# Side-chain replacements in a minibinder against an Ottowia DUF2750 domain-containing protein

Target, a DUF2750 domain-containing protein from Ottowia: MAKKPKTARRVKFHLLVPVISTAHAPSAEDFDELSKLNMVAKYEHGGFVFIGTEKPQSIVWPEWMDPIVEWFQSAYPGENWLRFDSAGDEIDGLYLYDW

Starting minibinder: MVEVIVDRKNNRLTIDLPEEEYKKLKIEVIKKNGGKPISKSQMLQEIIIIILKRFPIKEEAESQ

All structures and outcomes described here were computed, and none was measured in an assay.

## Glu20Asp

After Glu20Asp, predicted affinity for the target was essentially unchanged from the template, meaning the best design so far, here the starting binder. Position 20 lay in the binder's first helix, and neither glutamate nor the shorter aspartate held a steady contact with the target. Glu20 was retained.

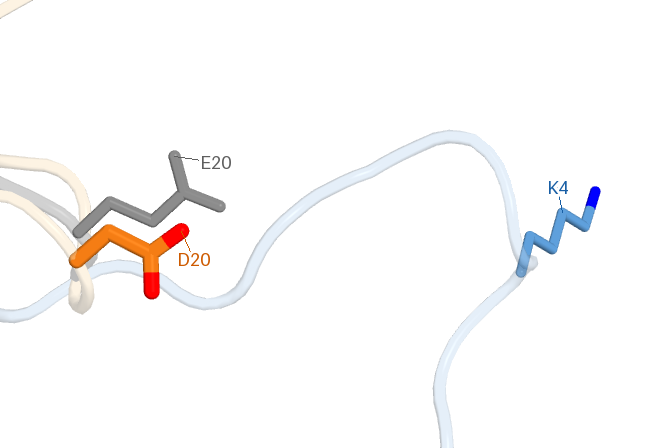
Glu20Asp with target Lys4, showing the old side chain in gray, the new one in orange and the target in blue. Dashes in these pictures mark polar contacts in a single prediction; the discussion ignores those that don't recur across predictions.

## Pro18Gln

In the modelled complex, the Pro18Gln mutant bound about as favorably as the template. Pro18, on the binder's second strand, only grazed target Arg9 and Arg10, and glutamine brushed these and Ala8 just as lightly. Binder Leu17 gained contact with target Phe13, to no evident benefit, and the replacement was not kept.

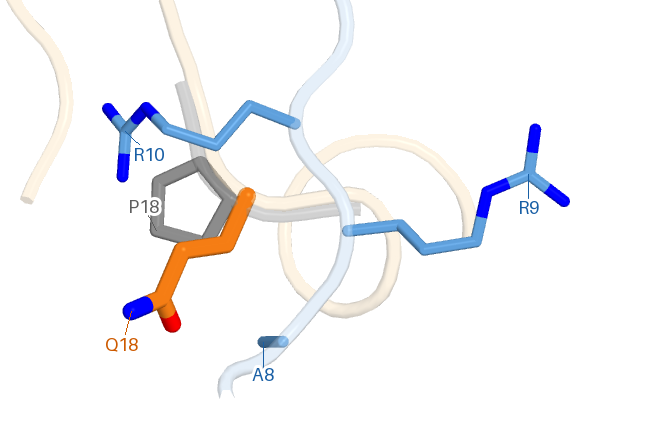
Pro18Gln with target Ala8, Arg9 and Arg10.

## Lys53Arg

Lys53Arg, in the binder's second helix, made little difference to predicted binding. Arginine preserved the lysine's contact with target Ala41 and added hydrogen bonds to the backbone of Leu37 and Val40. Elsewhere, binder Leu52 lost contact with target Trp81, and binder Glu59 approached the like-charged target Asp85. Gains and losses may have cancelled, and Lys53 stayed.

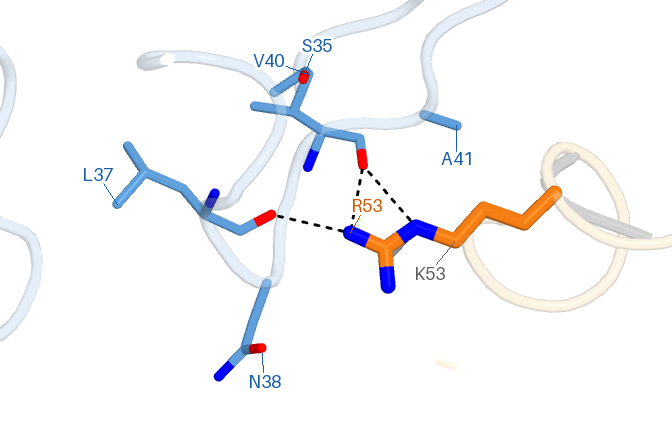
Lys53Arg with target Ser35, Leu37, Asn38, Val40 and Ala41.

## Glu20Ser

The Glu20Ser mutant was predicted to bind about as tightly as the template. Serine, like the acidic residues, found no lasting partner on the target. Neither length nor charge appeared to matter at this helical position, and the template stood.

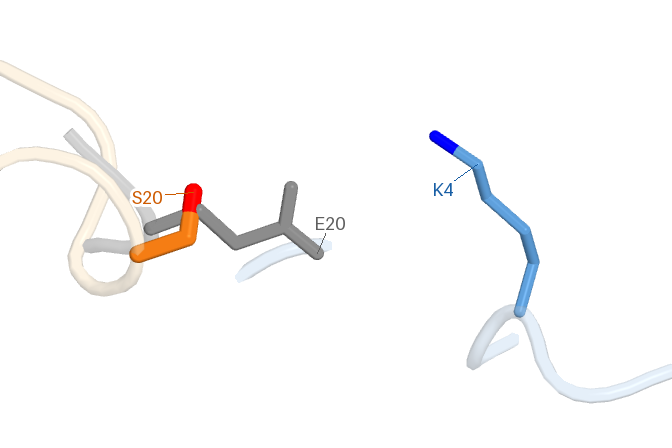
Glu20Ser with target Lys4.

## Leu17Lys

Under Leu17Lys, the computed interaction with the target was disfavored. Leu17, on the second strand, formed a backbone hydrogen bond with target Val11 and rested against its side chain. Lysine kept the backbone pairing and added a hydrogen bond to the Val11 backbone, but shifted its packing to Phe13. A charged group probably suited this nonpolar patch poorly, and the mutant was discarded.

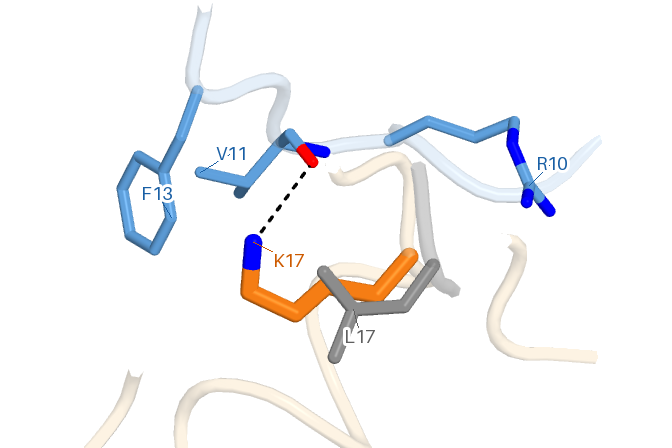
Leu17Lys with target Arg10, Val11 and Phe13.

## Leu17Met

When Leu17Met was introduced, predicted binding stayed about the same. Methionine also kept the backbone bond and exchanged packing against target Val11 for Phe13, while binder Asp16 lost its backbone hydrogen bond to target Arg10. Because this uncharged side chain shifted harmlessly, the lysine's penalty seemed more likely to stem from its charge. Leu17 remained.

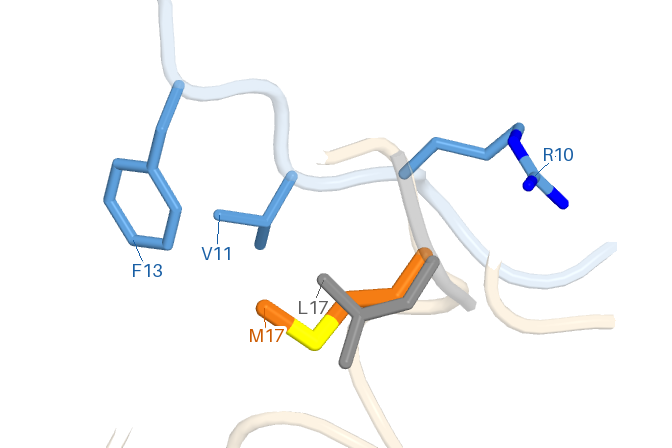
Leu17Met with target Arg10, Val11 and Phe13.

## Leu52Trp

Predicted affinity after Leu52Trp was greatly reduced. Leu52 projected from the second helix onto a hydrophobic patch formed by target Ala41, Phe48 and Trp81. Tryptophan touched the same residues, but binder Val6 lost contact with target Arg83, and binder Leu13 with target Val17. The large indole may have displaced the binder's strands, at a cost that a new salt bridge from binder Arg8 to target Asp85 did not repay. The replacement was dropped.

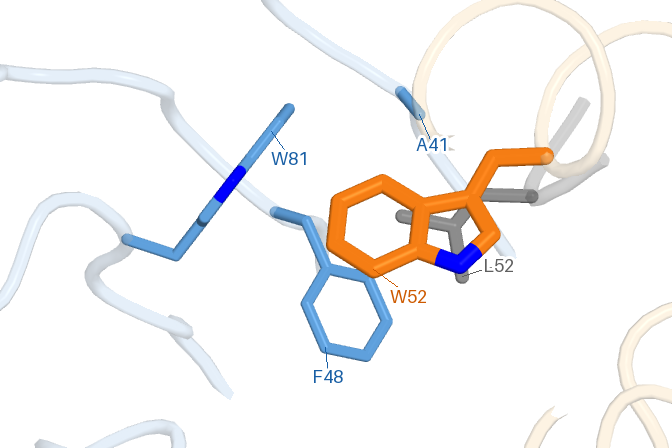
Leu52Trp with target Ala41, Phe48 and Trp81.

## Leu52Ser

In the model, the Leu52Ser mutant bound far less favorably than the template. The small, polar serine reached only target Ala41, giving up Phe48 and Trp81, and the contacts of binder Val6 and Arg8 were again rearranged. Together with the tryptophan result, this suggested a site needing a hydrophobic side chain of intermediate size. Leu52 was retained.

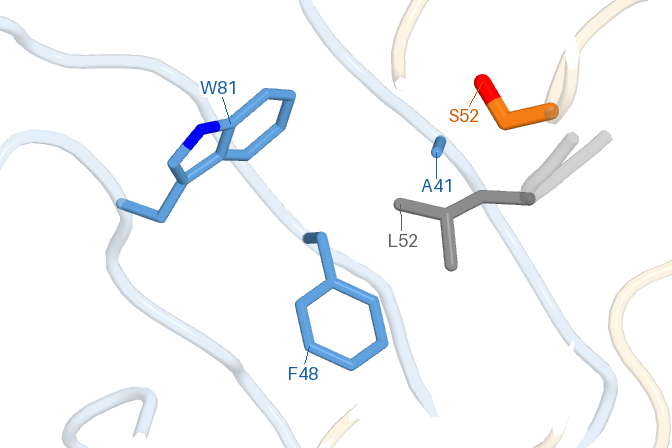
Leu52Ser with target Ala41, Phe48 and Trp81.

## Tyr22Leu

Tyr22Leu scarcely moved predicted binding. From the first helix, leucine covered target Val11 and Phe13 as tyrosine had, and binder Leu17 also came into contact with Phe13. Nonpolar coverage apparently sufficed, without the ring or its hydroxyl. The template kept Tyr22.

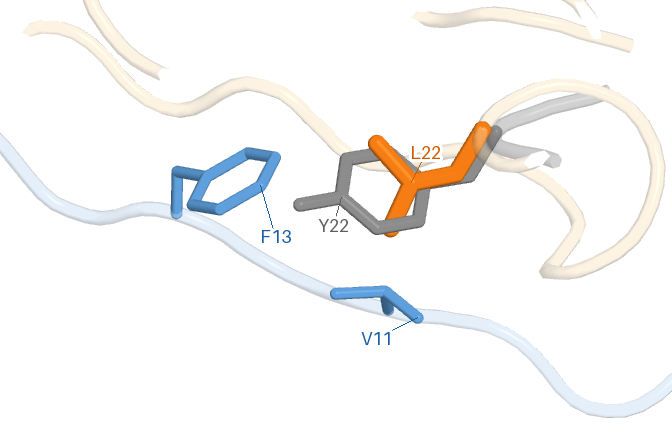
Tyr22Leu with target Val11 and Phe13.

## Leu17Thr

The Leu17Thr mutant was computed to be about as tight a binder as the template. Threonine, a β-branched residue well suited to strands, preserved both the backbone bond and the packing with target Val11. Binder Gln45 also gained a hydrogen bond to target Trp81. A smaller, mildly polar side chain was thus tolerated, but was not adopted.

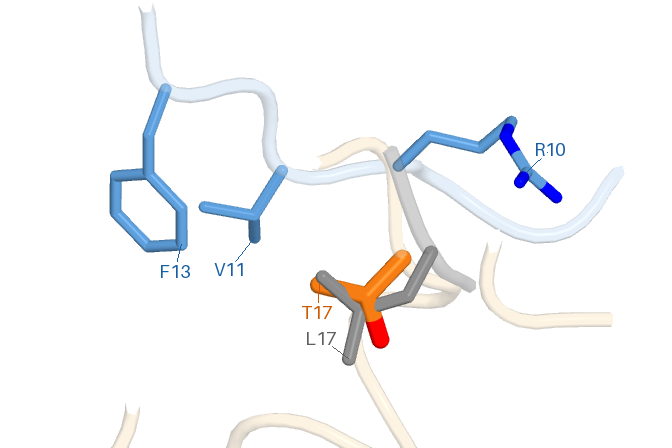
Leu17Thr with target Arg10, Val11 and Phe13.

## Asn11Ile

With Asn11Ile, the predicted interaction was disfavored. Asn11, on the second strand, paired with the backbone of target Val17 and lay against Val17 and Pro18. Isoleucine kept the hydrogen bond but leaned on Leu16 instead, while binder Val6 lost target Phe48 and binder Arg8 lost target Val19. The branched side chain may have unsettled this end of the strand pair, and Asn11 stayed.

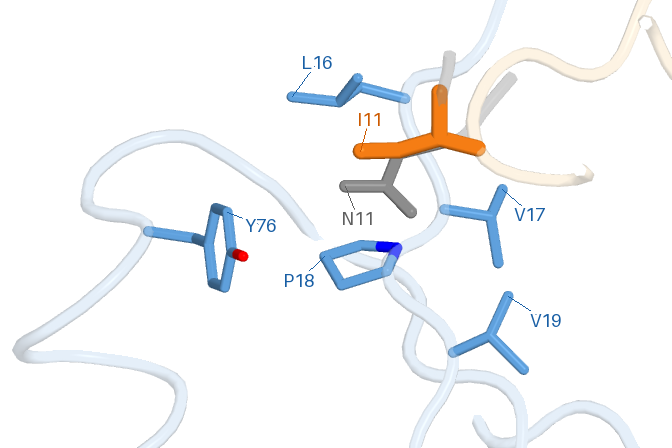
Asn11Ile with target Leu16, Val17, Pro18, Val19 and Tyr76.

## Val6Tyr

On introduction of Val6Tyr, predicted binding improved. Valine, on the binder's first strand, had touched target Phe48 and Arg83. Tyrosine gave up Phe48 but kept Arg83, extended to Val17 and Val19, and formed a hydrogen bond to the Val17 backbone. The gain plausibly came from a ring long enough to cover these valines while carrying a hydroxyl able to satisfy a backbone group. This mutant became the template.

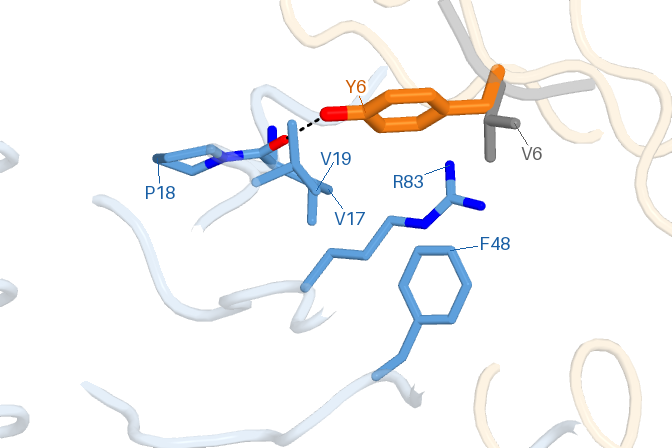
Val6Tyr with target Val17, Pro18, Val19, Phe48 and Arg83.

## Leu17Phe

Computed affinity after Leu17Phe was reduced relative to the new template. Phenylalanine retained the leucine's backbone bond and packing with target Val11 and added Phe13, while binder Asp16 gained a salt bridge to target Lys12. These contacts did not explain the decline, although the rigid ring may have fitted awkwardly. The replacement was set aside.

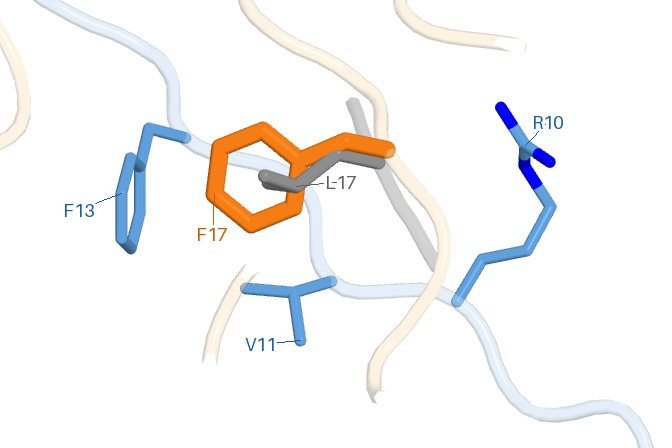
Leu17Phe with target Arg10, Val11 and Phe13.

## Gln45Thr

The modelled Gln45Thr mutant bound about as favorably as the template. Gln45, in the second helix, lay against target Phe50, and threonine touched Trp81 as well. This short, partly polar side chain perhaps buried too little additional surface to matter, and it was not carried forward.

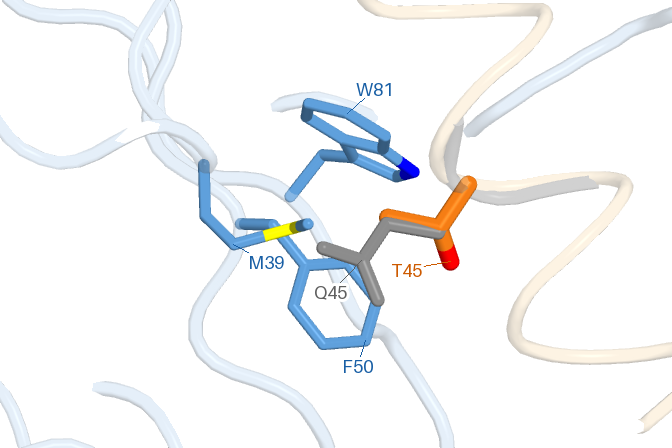
Gln45Thr with target Met39, Phe50 and Trp81.

## Leu17Tyr

Leu17Tyr impaired predicted binding. Tyrosine kept the backbone bond to target Val11 but lost the leucine's side-chain contact, and binder Tyr22 parted from target Phe13. Both aromatic replacements had fared poorly, suggesting that a ring crowded a space where the flexible methionine and compact threonine had fitted. Leu17 was again retained.

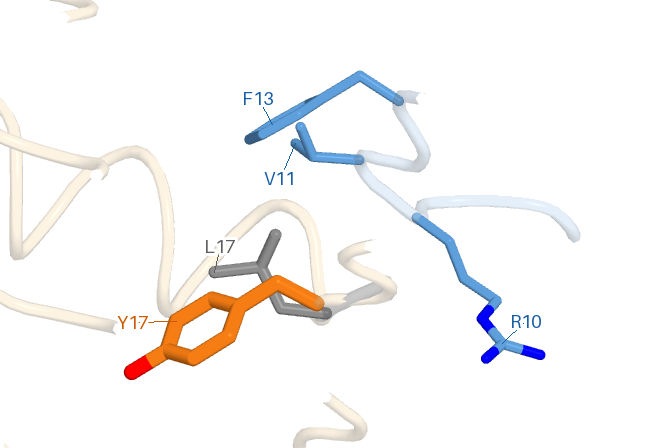
Leu17Tyr with target Arg10, Val11 and Phe13.

## Gln45Met

The Gln45Met mutant was predicted to bind more tightly than the template. Where glutamine had touched only target Phe50, methionine spanned Met39, Phe50 and Trp81, and binder Ile49 gained contact with target Ala41. Methionine offered the reach of glutamine without its polar amide, and so probably filled this hydrophobic surface better than glutamine or threonine. The mutant, now carrying Tyr6 and Met45, became the template.

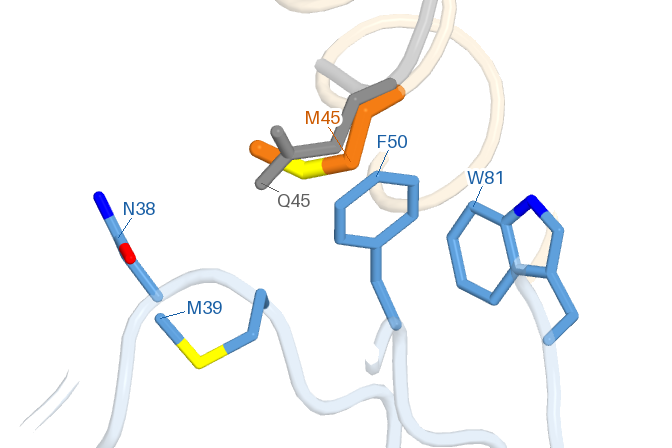
Gln45Met with target Asn38, Met39, Phe50 and Trp81.

## Ile49Leu

Under Ile49Leu, the modelled interaction was disfavored. Both isomers contacted target Met39, Val40, Ala41 and Trp81 from the second helix. With leucine, however, binder Met45, one turn away, lost Met39 and Trp81, and binder Leu52 traded Ala41 for Trp81. Moving the branch point seemed to disturb the packing of these neighbors, and Ile49 was kept.

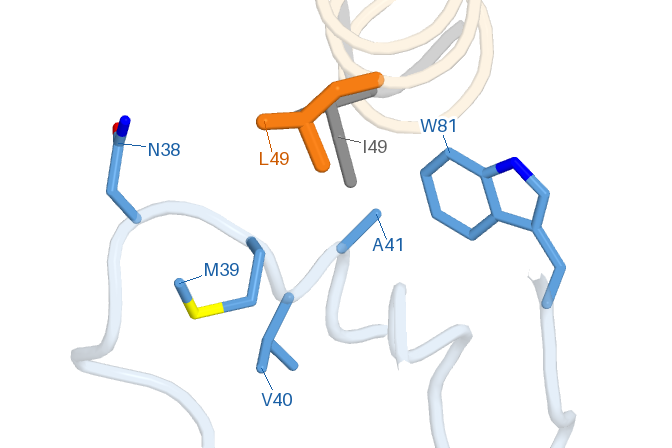
Ile49Leu with target Asn38, Met39, Val40, Ala41 and Trp81.

## Leu13Lys

When Leu13Lys was introduced, predicted binding weakened sharply. Leu13, on the second strand, paired with the backbone of target Leu15 and nestled among Leu15, Val17 and Phe48. Lysine preserved the backbone bond and reached Val17 and Phe48 but lost the packing against Leu15, and binder Thr14 lost contact with target Lys12. Placing a charge in this hydrophobic cluster was the likely cost, and the mutant was discarded.

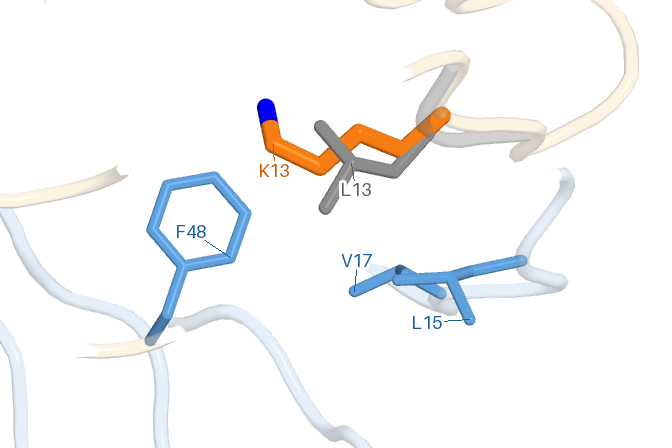
Leu13Lys with target Leu15, Val17 and Phe48.

## The design with Val6Tyr and Gln45Met

The best design overall carried Val6Tyr and Gln45Met. It was predicted to bind far better than the starting binder, and its interface was modelled with confidence.

Final minibinder: MVEVIYDRKNNRLTIDLPEEEYKKLKIEVIKKNGGKPISKSQMLMEIIIIILKRFPIKEEAESQ

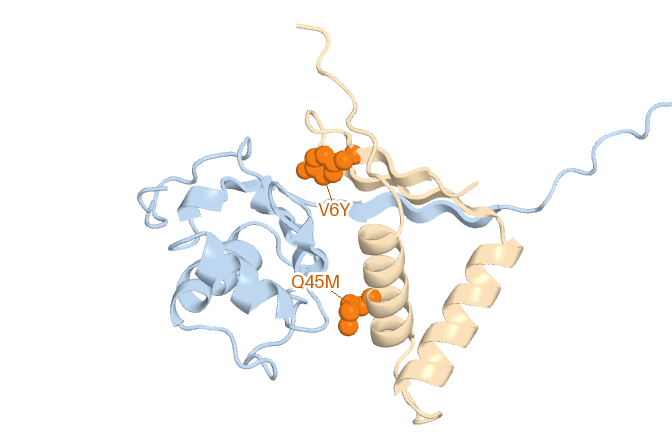
The final complex, with the target in pale blue, the binder in pale orange and the side chains of Tyr6 and Met45 as orange spheres.

## What the predictions favored against this target

The favored binder laid its second strand along the target, with the backbones of Asn11, Leu13, Ile15 and Leu17 bonding to target Val17, Leu15, Phe13 and Val11, respectively. Mutants could keep this pairing and still lose predicted affinity, so side-chain fit also mattered. The predictions preferred leucine to lysine at binder position 13, asparagine to isoleucine at 11, and an uncharged, nonaromatic residue at 17. On the first strand, they favored tyrosine at 6, covering target Val17 and Val19 and bonding to the backbone.

The second helix covered the hydrophobic face formed by target Met39, Val40, Ala41, Phe48, Phe50 and Trp81. Here the predictions favored a long, nonpolar methionine at binder position 45, a β-branched isoleucine at 49 and a medium-sized leucine at 52. Binder positions 18, 20, 22 and 53 tolerated the replacements tried without benefiting from them. Salt bridges from binder Arg8 to target Asp89, Asp16 to Arg10 and Lys12, and Glu59 to Arg83 completed the modelled interface, although no replacement tested them directly.

Above all, the predictions argued against a charge at binder position 13 and against either a bulky ring or a small polar side chain at 52, and less strongly against lysine or an aromatic ring at 17.